# Side-chain substitutions in a nanobody against PaREP6

The target is PaREP6, from the TACK group: MEKWKKLEEEAREIRRSEADWNFIESQPPKIRAALKFYVETGDLYVASRIADMSIEEFNDLRKRAGIPNVC

The starting binder is a 114-residue nanobody: QVQLQESGGGLVQAGGSLRLSCAASGSIDSSAAMGWYRQAPGKQREFVAISHRGIDFVAGSVKGRFTISRDNAKNTVYLQMNSLEPEDTAVYYCNVFWGGVDYWGQGTQVTVSA

Here is the predicted structure of the unmutated complex.
């Protein structure tokens, strides 16, 4: 099972490196927290709950933030 | 069929602490998302904290004061609430997301007096 943890770590680094941090840091605190959580975890559902949005709405926000959908 | 039982609420003076617990019964495992929401009278339900896949997150309004933790062996999530303020007064709800479904507890009242 160590391969799955390594793949998750690699996906996280891609999300971190490609994210638009100026956009993320300019967001209201709740939205900023949700985007940072998504960068760290790739968990679209939980991030949408943090942002108080539907999954569909948060997925659009993720795209605006430049965060690729890699897990 | 997941049932949630919150406990640990009550009346506390400002500056005090409380520890909430939520035990989940039924067939869930460590992949479930477990967390806390709160709702003050006349307000919308507000996200407080979540634990998922070994990652813990708390809302910015309570960061530094509240800590979430989890005991997977007991299917139980905890919320440690320190430096409580009157604004923290609310019914606190446990939430579990598992199998594509949200499960909610009945809520536990937390009241913080000045």
């Amino acid at each position: 099972m160590e391969k799955w943890k390594k793949l998750e770590e690699e996906a996280r680094e891609i999300r971190r490196s490609e994210a638009d941090w100026n956009f993320i840091e300019s967001q209201p605190p709740k939205i900023r927290a949700a985007l940072k959580f998504y960068v760290e975890t790739g968990d679209l559902y939980v991030a949408s709950r943090i942002a108080d949005m539907s999954i569909e709405e948060f997925n659009d926000l993720r795209k605006r933030a430049g965060i690729p959908n890699v897990c | 069929q997941v049932q949630l039982q919150e406990s640990g609420g009550g009346l506390v003076q400002a500056g005090g602490s409380l520890r909430l617990s939520c035990a989940a019964s039924g067939s869930i495992d460590s992949s479930a998302a477990m967390g806390w929401y709160r709702q003050a009278p006349g307000k919308q339900r507000e996200f407080v904290a979540i634990s998922h896949r070994g990652i813990d997150f708390v809302a910015g309004s309570v960061k530094g004061r509240f800590t979430i933790s989890r005991d997977n062996a007991k299917n139980t999530v905890y919320l440690q609430m320190n430096s409580l303020e009157p604004e923290d007064t609310a019914v606190y709800y446990c939430n579990v997301f598992w199998g594509g479904v949200d499960y909610w507890g009945q809520g536990t009242q937390v009241t913080v007096s000045a």

The site is largely helical. Target residues A33, F37, T41, V46 and I50 offer a mostly nonpolar surface, bordered by Y45, R49 and the loop residue D43. The nanobody's CDR2 loop covers much of this surface, CDR3 meets Y45 and R49, and framework F47 rests on target I50. Numbering is sequential along each chain, not an antibody scheme.

All structures and outcomes here are computed predictions, with no experimental measurement behind them. Each step modifies the incumbent, the best design so far.

## 1. H to I at position 52, F to Q at position 57

Binder H52 hydrogen-bonds to target D43 and touches V46, while binder F57 lies against target A33, F37 and I50. The pair scores below the starting design. No reliable complex emerges, and the two effects cannot be separated.

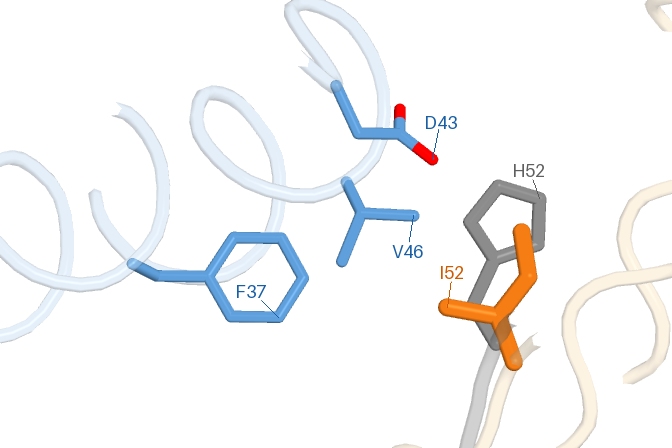
H to I at position 52, overlaid on the earlier pose, with the old side chain gray, the new one orange and target F37, D43 and V46 blue. In every panel, a dashed line is a polar contact in that particular model; the discussion ignores those that don't recur across predictions.

## 2. R to Y at position 53

Binder R53, in CDR2, only grazes target E8, T41 and D43. Tyrosine brings a predicted loss. The binder's placement becomes uncertain, perhaps because a positive charge suits these acidic neighbors.

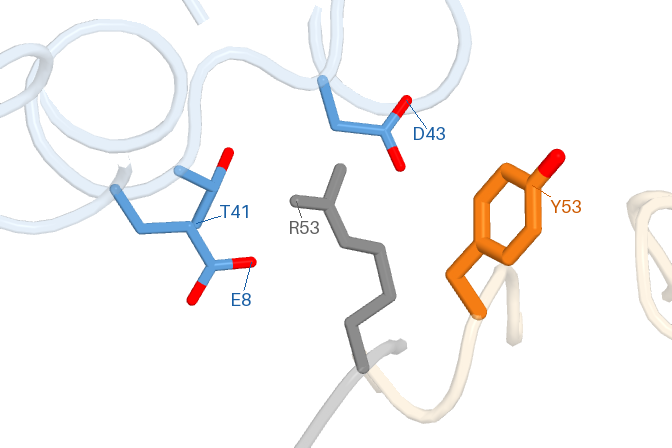
R to Y at position 53, with target E8, T41 and D43.

## 3. R to E at position 53

The same lightly engaged arginine now becomes acidic. The calculation disfavors this reversal. It finds no dependable pose, consistent with repulsion from target E8 and D43.

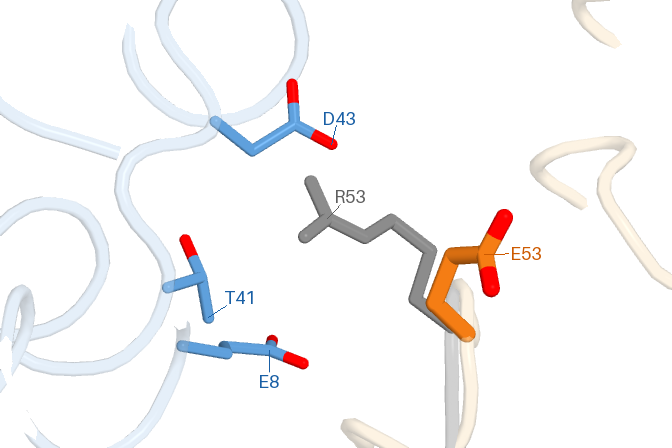
R to E at position 53, overlaid on the earlier pose near target E8, T41 and D43.

## 4. F to S at position 57, F to I at position 97

Binder F57 covers target A33, F37 and I50, and F97 in CDR3 meets target Y45. The variant scores about level with the incumbent and is not adopted. S57 merely brushes F37, while I97 still contacts Y45. Elsewhere, binder R53 gains a hydrogen bond to the target T41 backbone and binder I55 reaches target E40, possibly offsetting the lost packing.

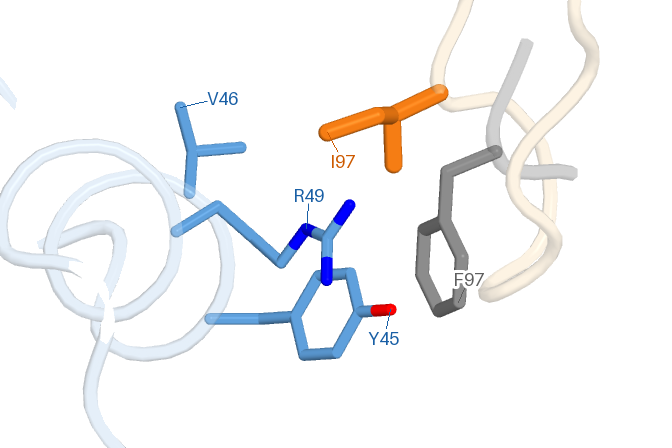
F to I at position 97, with target Y45, V46 and R49.

## 5. H to D at position 52

Binder H52 hydrogen-bonds to target D43 and rests against V46. Aspartate yields a large predicted gain, making this the incumbent. The pose shifts: D52 lies against target F37 and D43, binder F57 reaches target K36, and binder I50 leaves V46. Neighboring aspartates should repel, so the local contacts do not explain the gain, which may come from the repositioning.

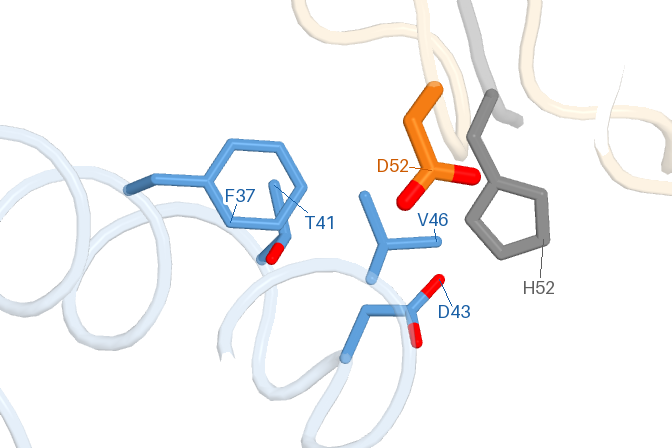
H to D at position 52, with target F37, T41, D43 and V46.

## 6. F to M at position 57, G to H at position 100

Binder F57 now contacts target A33, K36 and F37, whereas G100 in CDR3 has no stable partner. The variant scores far below the incumbent. M57 keeps A33 and F37 but loses K36, and H100 makes no lasting contact. Binder I50 regains target V46, and binder I55 adds target F37 and E40. Losing either the aromatic ring or glycine's flexibility could outweigh those additions.

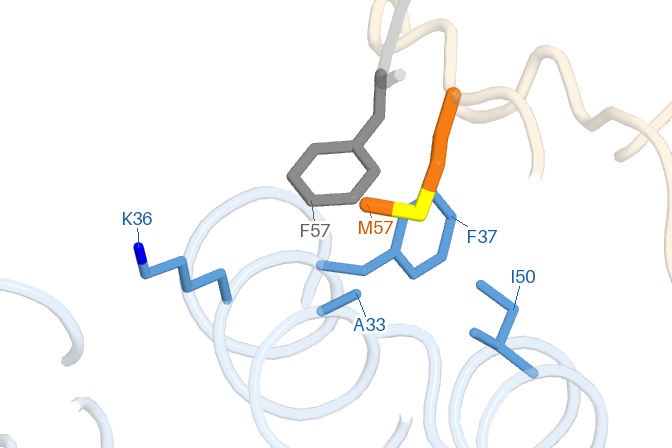
F to M at position 57, with target A33, K36, F37 and I50.

## 7. F to V at position 97, D to R at position 102

In CDR3, F97 sits against target Y45 and V46, and D102 just reaches target R49. The predicted loss is large, and no trustworthy pose remains. Valine may fill too little space, or the new arginine may repel R49.

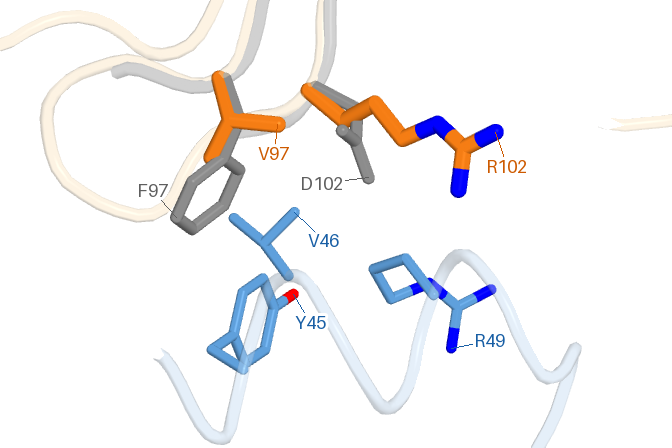
F to V at position 97 and D to R at position 102, overlaid on the earlier pose near target Y45, V46 and R49.

## 8. I to T at position 55, D to E at position 102

Binder I55, in CDR2, rests on target T41, while D102 skims target R49. The calculation favors the pair, and both are carried forward. T55 retains the T41 contact, and E102 forms a salt bridge with R49. Glutamate's extra methylene plausibly supplies the reach, although neither substitution is tested alone.

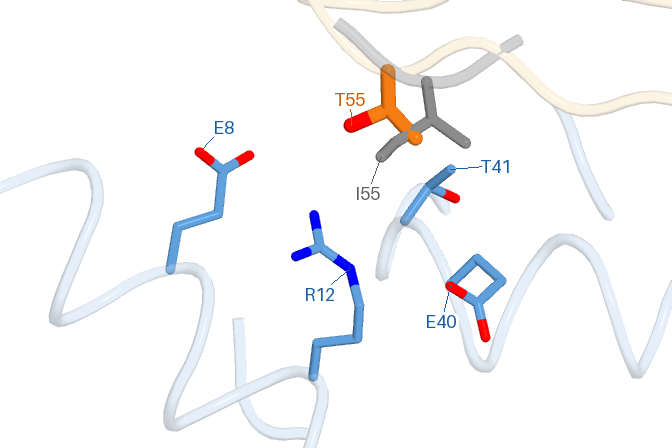
I to T at position 55, with target E8, R12, E40 and T41.

## 9. D to I at position 52

Binder D52 contacts target F37 and the like-charged D43. Isoleucine scores far below it, without a settled pose. Removing the apparent repulsion is thus no remedy, perhaps because a branched, nonpolar side chain fits poorly beside D43.

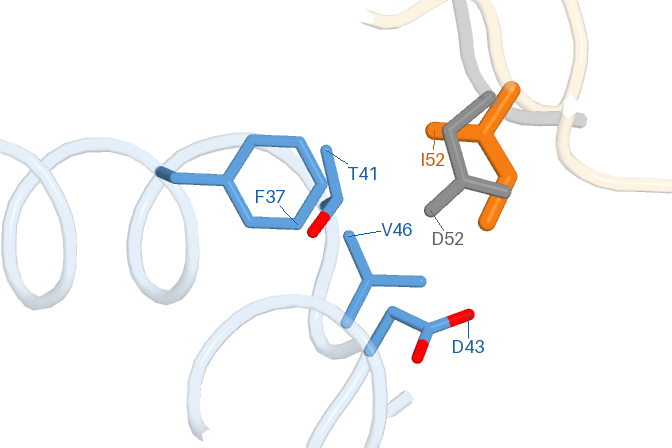
D to I at position 52, with target F37, T41, D43 and V46.

## 10. I to Y at position 50, F to L at position 57

Both CDR2 residues touch target F37, and binder F57 also meets K36 and E40. The calculation strongly disfavors the combination and cannot place the binder reliably. Tyrosine may crowd the interface, or leucine may lack the ring's broad packing face.

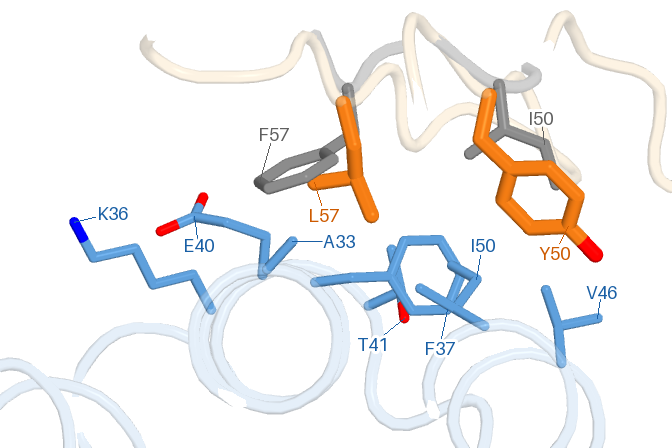
I to Y at position 50 and F to L at position 57, overlaid on the earlier pose near target residues including K36, F37 and E40.

## 11. R to E at position 53, T to L at position 55

Binder R53 now forms a salt bridge with target D43 and a hydrogen bond to the backbone of T41, which binder T55 also touches. A large predicted loss follows, leaving the pose unresolved. Repulsion between E53 and D43 is a likely cause, though leucine may contribute.

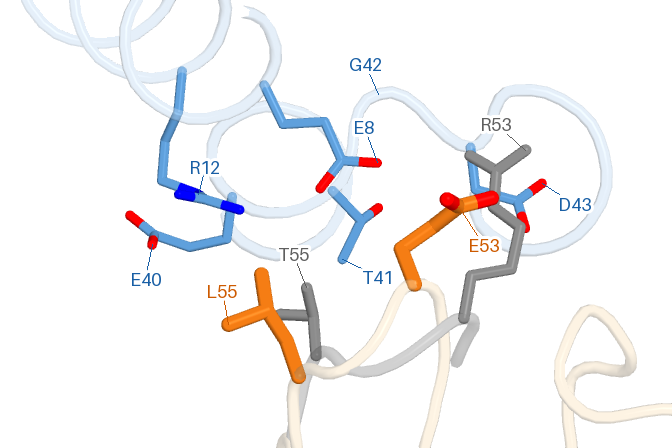
R to E at position 53 and T to L at position 55, with target residues including R12, T41 and D43.

## 12. G to S at position 100

Binder G100 makes glancing contact with target Y45. Serine scores far below the incumbent and gives no convincing complex. So faint a contact explains little, but CDR3 may need a backbone conformation that glycine adopts most easily.

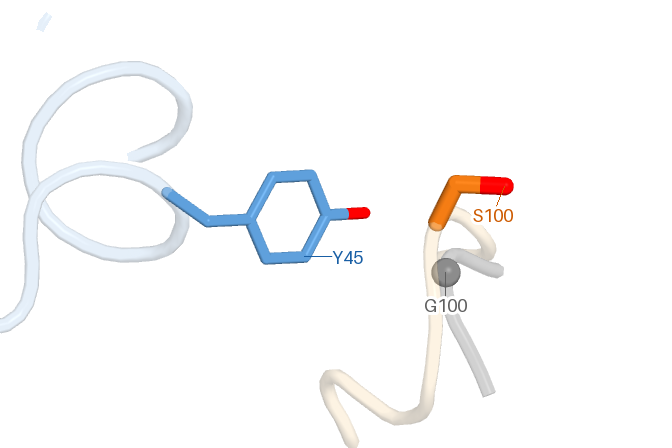
G to S at position 100, overlaid on the earlier pose near target Y45.

## 13. R to Y at position 53

This substitution recurs with binder R53 now engaging target D43 and the T41 backbone. It is strongly disfavored by the calculation. The placement is again uncertain, probably in part because neutral tyrosine cannot sustain the salt bridge.

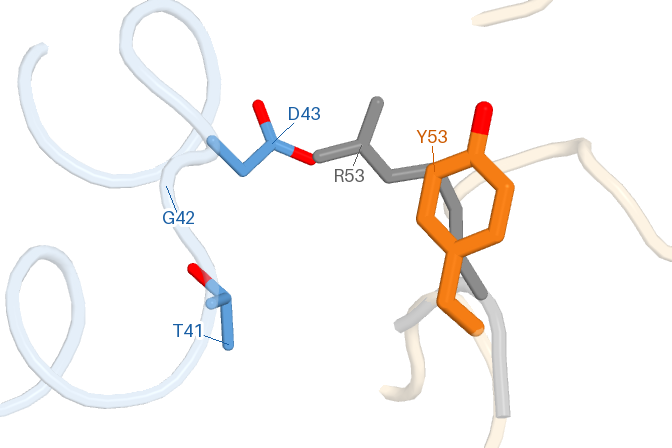
R to Y at position 53, with target T41, G42 and D43.

## 14. F to Y at position 97

Binder F97 lies against target Y45, V46 and R49. The tyrosine variant scores above the incumbent and replaces it. Y97 keeps the same partners, while binder R53 loses its hydrogen bond to target T41. The hydroxyl may suit this partly polar edge, but no new contact accounts for the gain.

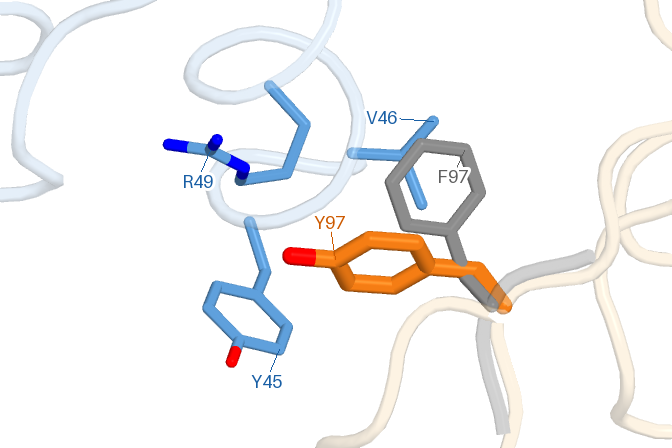
F to Y at position 97, with target Y45, V46 and R49.

## 15. R to T at position 53

Binder R53 still lies against target D43 in a salt bridge. Threonine produces a large predicted loss, with no reliable pose. As with tyrosine and glutamate, the likely deficit is a long, positively charged side chain.

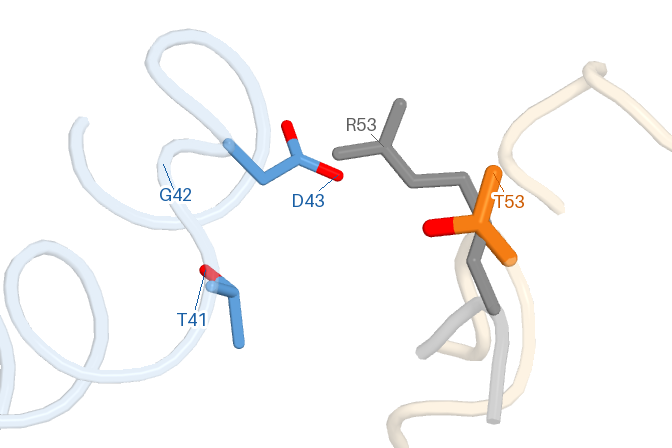
R to T at position 53, with target T41, G42 and D43.

## 16. G to Q at position 100

Binder G100 remains at the fringe of target Y45. Glutamine scores far below the incumbent, and the complex is poorly defined. Together with the serine result, this suggests that the loop has little room or conformational freedom for a side chain here.

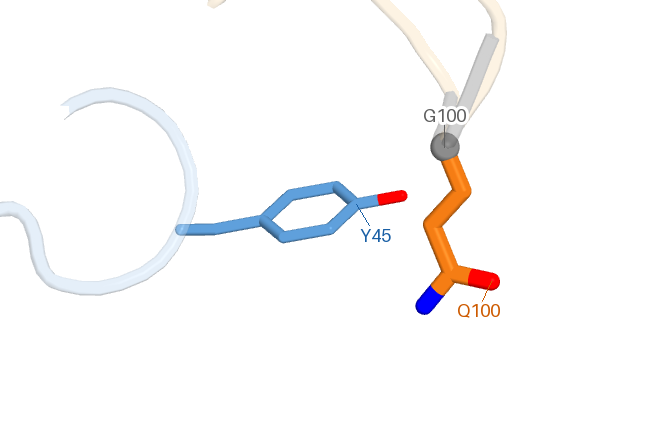
G to Q at position 100, overlaid on the earlier pose near target Y45.

## The resulting design

The best design comes from step 14 and scores far above the start, with a confidently predicted interface. It carries H to D at position 52, I to T at position 55, F to Y at position 97 and D to E at position 102.

Its sequence is: QVQLQESGGGLVQAGGSLRLSCAASGSIDSSAAMGWYRQAPGKQREFVAISDRGTDFVAGSVKGRFTISRDNAKNTVYLQMNSLEPEDTAVYYCNVYWGGVEYWGQGTQVTVSA

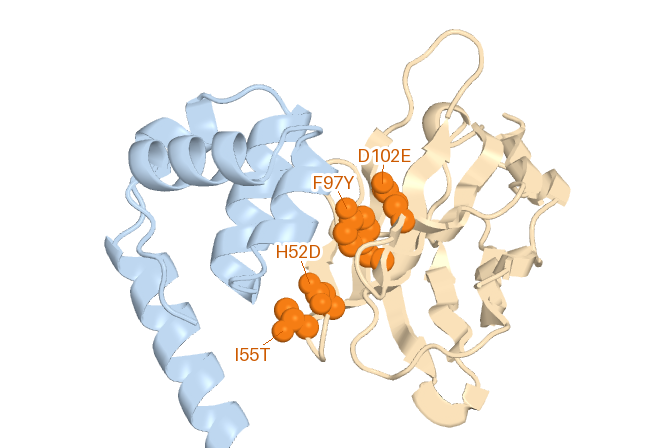
The final complex, with the target pale blue, the binder pale orange and the substituted side chains as orange spheres.

## What the target asks of a binder

The predictions favor nonpolar packing flanked by complementary charges. Binder I50 and aromatic F57 meet target F37, with F57 extending over A33, K36 and E40, while framework F47 covers target I50. At binder position 97, tyrosine is the preferred partner for target Y45, V46 and R49.

Around this packing, long charged side chains form salt bridges: binder R53 with target D43, and binder E102 with target R49. The small, polar T55 touches target T41 and, in the final model, hydrogen-bonds to target R12. Aspartate is favored at binder position 52 despite its proximity to D43, a preference that charge matching alone would miss.

The calculations argue against removing the positive charge at position 53, placing isoleucine at 52 or adding a side chain at 100. Replacing F57 in the shifted pose, enlarging binder I50, and combining a small residue at 97 with a positive one at 102 also look unfavorable, although that evidence comes only from paired substitutions.